# Designing an antibody against a helix-turn-helix protein

A tyrosine on one helix of the target, a helix-turn-helix DNA binding domain protein, sits among side chains from all three heavy-chain loops of the starting antibody Fv. All structures and binding outcomes here come from a model, and none has been measured.

Target sequence: MQKPASRIATDTADVLLAVFAGATVTHDQIGEVLEQQYALARKRVAYGSYVQVFGLIERQGVTSRYTGPNYTGVCLYTFPAA

Starting design: VH: QVQLQESGPGLVKPSETLSLTCTVSGFSITGQFFHWVRQAPGKGLEWLGVIWDGGGTTYNTPFTSRLTISVDTSKNQFSLKLSSVTAADTAVYYCARQLFSYLLHWGQGTLVTVSS VL: EIVLTQSPDFQSVTPKEKVTITCRASQSLDFDLHWYQQKPDQSPKLLIKHGNTLMSGIPSRFSGSGSGTDFTLTINSLEAEDAATYYCQQNGYYPGTFGQGTKLEIK

Antibody residues carry the prefix H: (heavy) or L: (light), while target residues, such as that tyrosine, Y47, have none. Numbering is sequential along each chain. Each design edits the baseline, the best design so far, and is compared with it.

## The heavy chain near D28 and Y47

What does H:G54->K do in CDR-H2?

Prediction: The design is far more likely to bind, by the model, and becomes the baseline. Glycine has no stable target contact, and lysine only grazes D28. Its positive charge may offset repulsion between neighbouring H:D53 and this acidic patch.

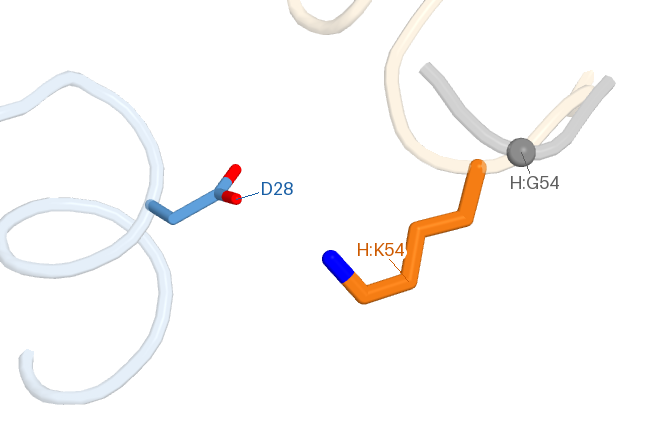
H:G54->K near D28, with the old binder laid onto the new pose, the old side chain gray, the new one orange and the target residue blue. In every panel, a dashed line is a polar contact in that particular model; only those that persist from model to model count as bonds in the text.

How does H:F33->R fare in CDR-H1?

Prediction: Predicted affinity falls sharply, so phenylalanine stays. Its ring lies against H27, Y47 and Y50, whereas arginine keeps only Y50. Y47 loses its hydrogen bond and packing with H:H35 and now meets H:W47, H:T58 and L:Y94, suggesting that the ring helps seat it.

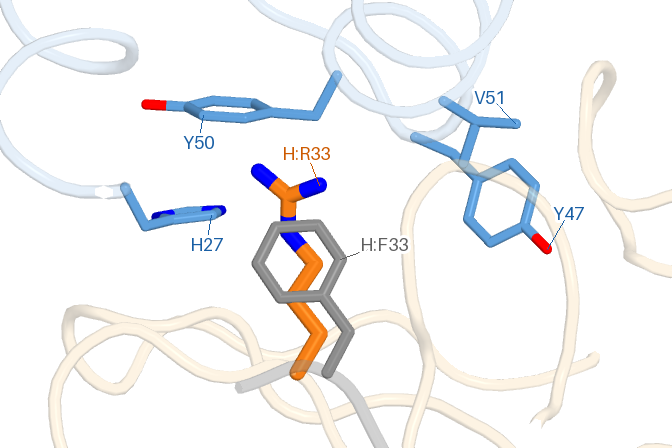
H:F33->R with target H27, Y47, Y50 and V51.

## CDR-L3 beside Q52

What follows from L:Y93->H?

Prediction: Modelled affinity is about the same, and the baseline stands. Tyrosine skims P4, A5 and Q52, and histidine skims only Q52, so there seems little to lose.

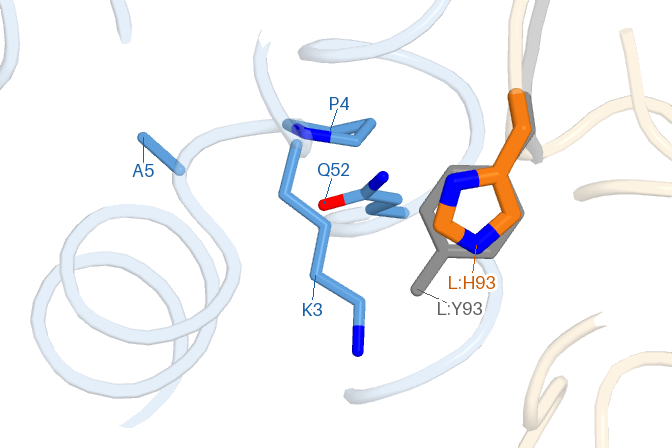
L:Y93->H with target K3, P4, A5 and Q52.

And L:G92->L, next door?

Prediction: This edit is expected to reduce affinity greatly and is dropped. Glycine's backbone hydrogen bond to Q52 gives way to leucine packing, and L:H50 loses contact with G55. The added bulk may keep the backbone from approaching Q52.

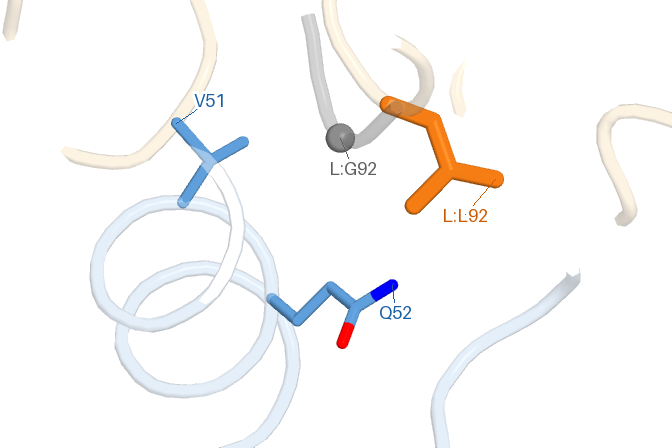
L:G92->L with target V51 and Q52.

## Around Y47 and R59

What happens with H:V50->Y in CDR-H2?

Prediction: By the model, binding is much less likely, so valine remains. Valine rests against Y47, but with tyrosine the complex cannot be placed reliably. A large ring may crowd the space Y47 occupies.

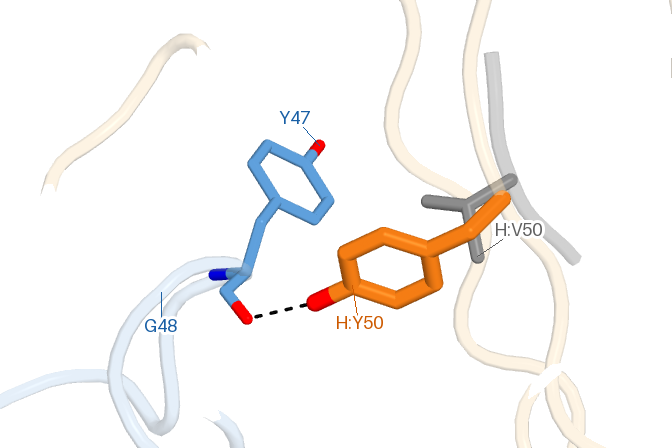
H:V50->Y with target Y47 and G48.

How does L:F31->D affect CDR-L1's side of the interface?

Prediction: Predicted affinity falls steeply, and the edit is discarded. Phenylalanine lies against R59. Aspartate could in principle pair with that arginine, but no dependable pose emerges, suggesting that charge cannot replace the ring's packing.

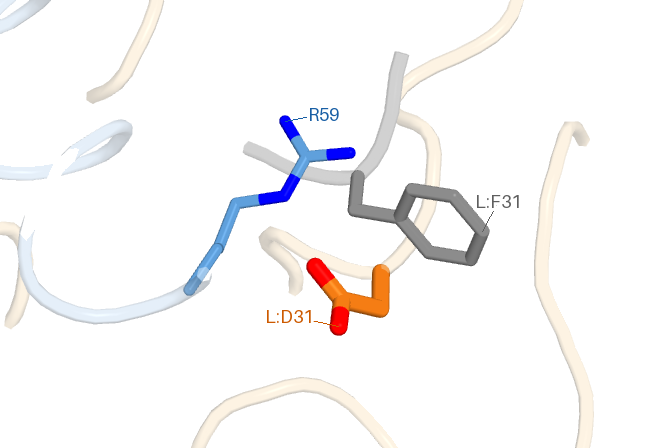
L:F31->D with target R59.

What about L:F31->H at the same position?

Prediction: The design is about as likely to bind, by the model, and phenylalanine stays. Histidine preserves the packing against R59 and adds a hydrogen bond to it. The useful feature is probably a flat ring, which suits arginine's planar end.

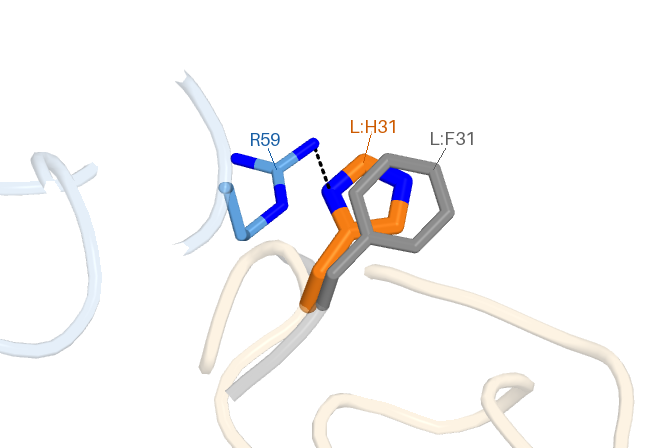
L:F31->H with target R59.

What comes of H:W52->V in CDR-H2?

Prediction: Expected affinity falls a long way, so tryptophan is retained. Its broad ring covers V45, A46, Y47 and Y50. Valine leaves the binding pose uncertain, plausibly because it is too small to span that surface.

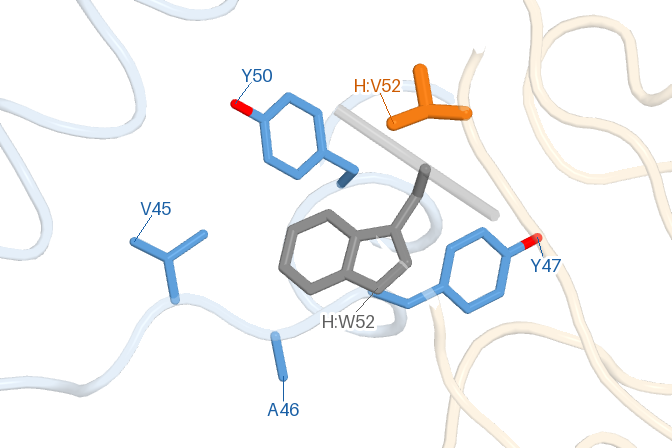
H:W52->V with target V45, A46, Y47 and Y50.

## The loops facing V51, Q52 and D28

What is the effect of L:N91->L in CDR-L3?

Prediction: The edit is expected to enhance affinity and joins the baseline. Asparagine hydrogen-bonds to Y47 and touches both Y47 and V51, while leucine keeps only V51. Removing a polar amide from beside a nonpolar valine may help, though the contacts alone do not explain the gain.

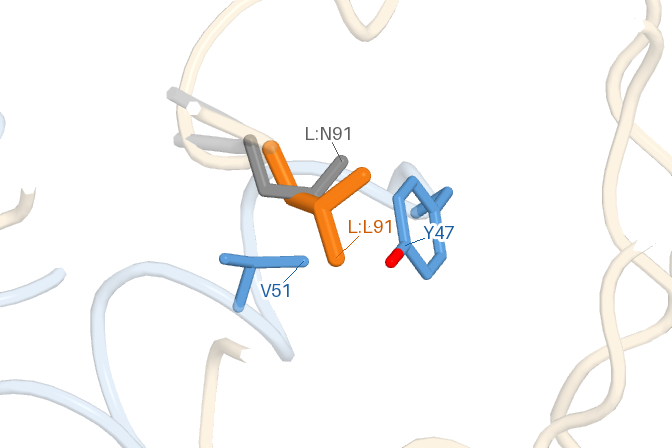
L:N91->L with target Y47 and V51.

On this baseline, what does L:Y93->V do?

Prediction: Computed affinity holds roughly level, and tyrosine stays. Here it hydrogen-bonds to the backbone of K3 and P4, whereas valine merely brushes Q52. Those bonds near the target's N terminus appear to contribute little.

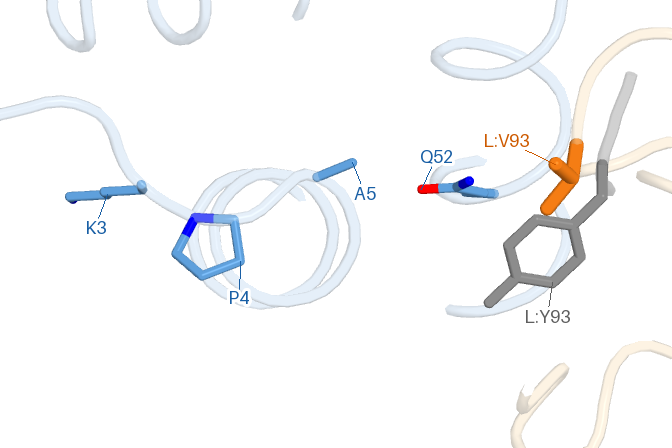
L:Y93->V with target K3, P4, A5 and Q52.

How does H:D53->H fare in CDR-H2?

Prediction: The model makes this design far less likely to bind, so aspartate remains. Although close to the like charges of D28 and E35, aspartate packs against Y50 and hydrogen-bonds to it. Histidine gives that up and only grazes the acids. H:W52 also loses V45 and A46, and H:Q98 its packing on Y47. This disruption may outweigh any relief of repulsion.

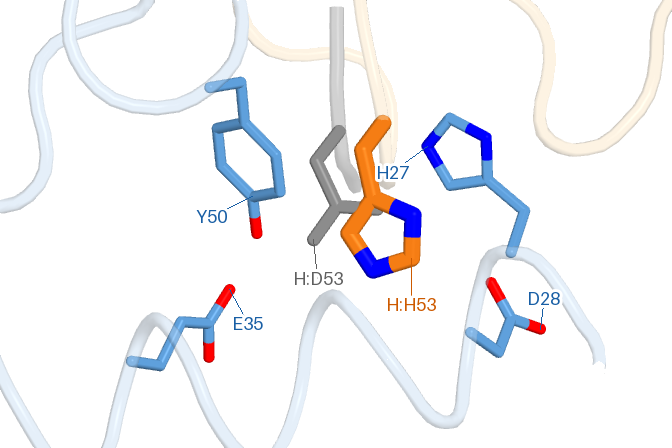
H:D53->H with target H27, D28, E35 and Y50.

What follows from L:D32->I in CDR-L1?

Prediction: Predicted affinity hardly moves, and the baseline is unchanged. Aspartate's faint contact with V51 is replaced by packing of isoleucine and L:Y93 against Q52. Hydrogen bonds are lost from H:G26 to G73, L:H50 to E58 and L:Y93 to K3, so gains and losses may cancel.

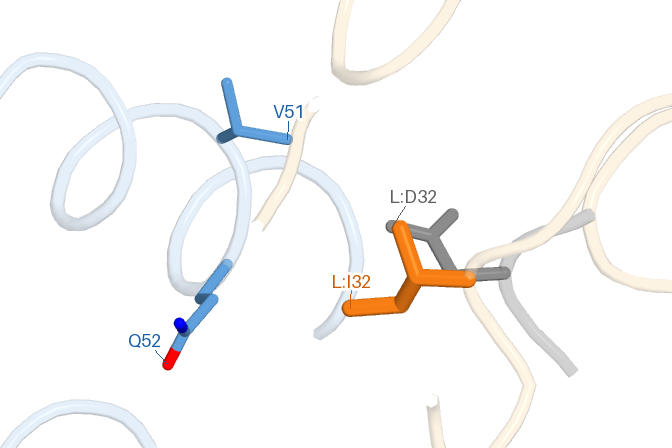
L:D32->I with target V51 and Q52.

Back in CDR-L3, what about L:L91->S?

Prediction: Binding is about equally likely, by the model, and leucine stays. Serine scarcely reaches V51, and light-chain contacts with Q2, K3 and P4 disappear, while H:D53 gains a hydrogen bond to H27. Since a small polar residue does about as well, leucine's earlier gain probably reflects something besides hydrophobic packing.

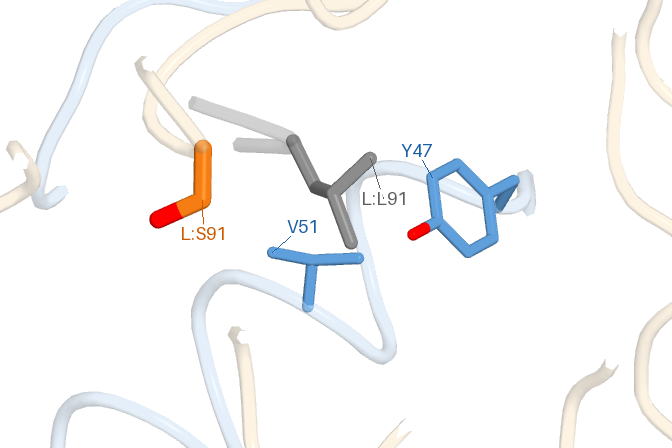
L:L91->S with target Y47 and V51.

What happens with L:Y93->D?

Prediction: Expected affinity is essentially unchanged, and the edit is not kept. Aspartate loses tyrosine's bonds to the K3 and P4 backbone and finds no lasting partner, again suggesting that those bonds are dispensable.

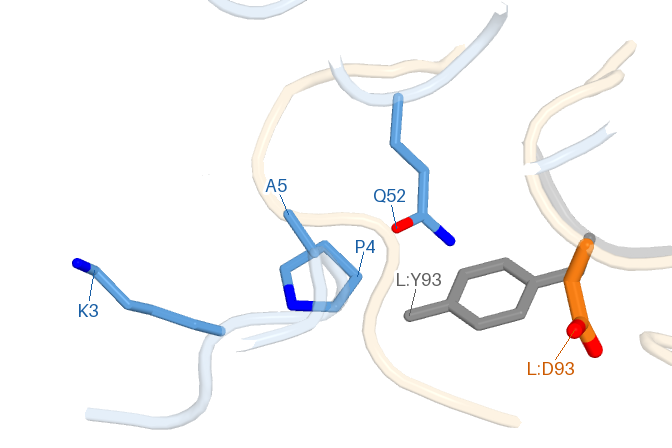
L:Y93->D with target K3, P4, A5 and Q52.

## CDR-H3 and CDR-H1

What does H:L103->I do in CDR-H3?

Prediction: Predicted affinity rises, making this the baseline. Neither side chain makes steady contact with the target. However, H:S101 now packs against V51, while L:S28 loses Q2 and L:Y93 its bond to K3. Isoleucine branches closer to the backbone and may act indirectly by shaping the loop.

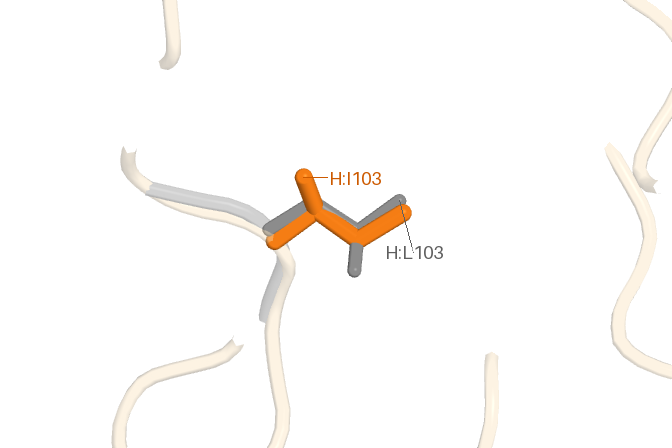
H:L103->I, with no target residue near enough to draw.

How does H:G31->F fare in CDR-H1?

Prediction: It is expected to reduce affinity, so glycine stays. The backbone hydrogen bond to H27 survives, and the ring adds packing against H27 and D28. Across the interface, though, L:F31 loses G55 and L56, and L:H50 its packing on E58. The bulk may tilt the antibody.

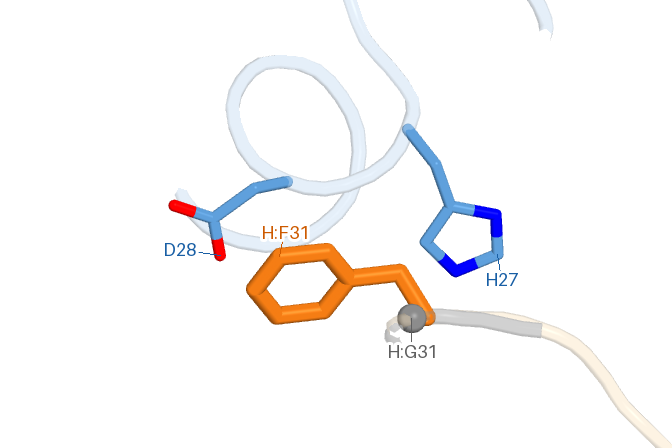
H:G31->F with target H27 and D28.

What comes of H:S101->Y in CDR-H3?

Prediction: Binding becomes much less likely, by the model, and serine is retained. Serine fits against V51, whereas tyrosine yields no trustworthy pose. There is probably too little room for a ring against this helix.

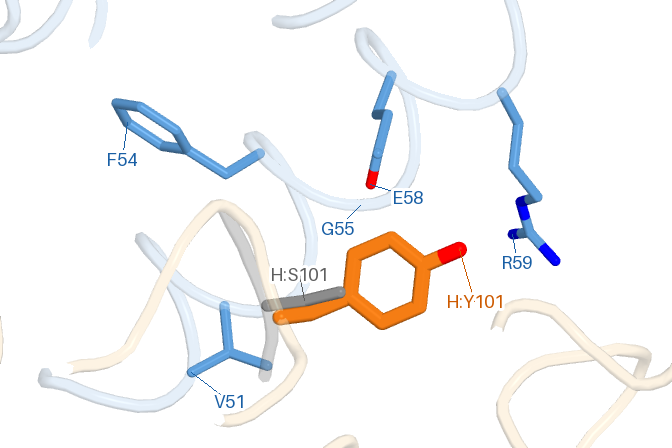
H:S101->Y with target V51, F54, G55, E58 and R59.

## The whole interface

The best design carries H:G54->K, L:N91->L and H:L103->I. By the model, it is far more likely to bind than the start, and its interface is confidently predicted.

Final design: VH: QVQLQESGPGLVKPSETLSLTCTVSGFSITGQFFHWVRQAPGKGLEWLGVIWDKGGTTYNTPFTSRLTISVDTSKNQFSLKLSSVTAADTAVYYCARQLFSYILHWGQGTLVTVSS VL: EIVLTQSPDFQSVTPKEKVTITCRASQSLDFDLHWYQQKPDQSPKLLIKHGNTLMSGIPSRFSGSGSGTDFTLTINSLEAEDAATYYCQQLGYYPGTFGQGTKLEIK

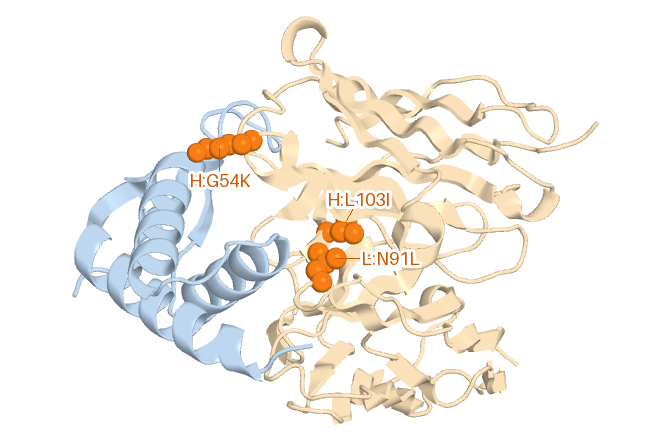
The final complex, with the target pale blue, the binder pale orange and side chains that differ from the start as orange spheres.

The predictions favor a close-fitting enclosure for Y47: aromatic walls at H:F33 and H:W52, a compact H:V50, and hydrogen bonds from H:H35 and H:Q98. Near D28, they favor lysine at H:54 with H:D53 preserved. Against R59, either phenylalanine or histidine serves at L:31. Isoleucine is preferred to leucine at H:103, L:91 accepts leucine or serine, and L:93 tolerates every replacement tried.

Other modelled contacts are untested by edits: H:F100 against F54, V62 and Y77, H:R97 against Y66, and the polar grip of H:Y102, L:K49 and L:H50 on E58.

The predictions disfavor bulk at H:G31, H:V50, H:S101 and L:G92, shrinking H:W52, and trading the rings of H:F33 or L:F31 for the charged side chains tried.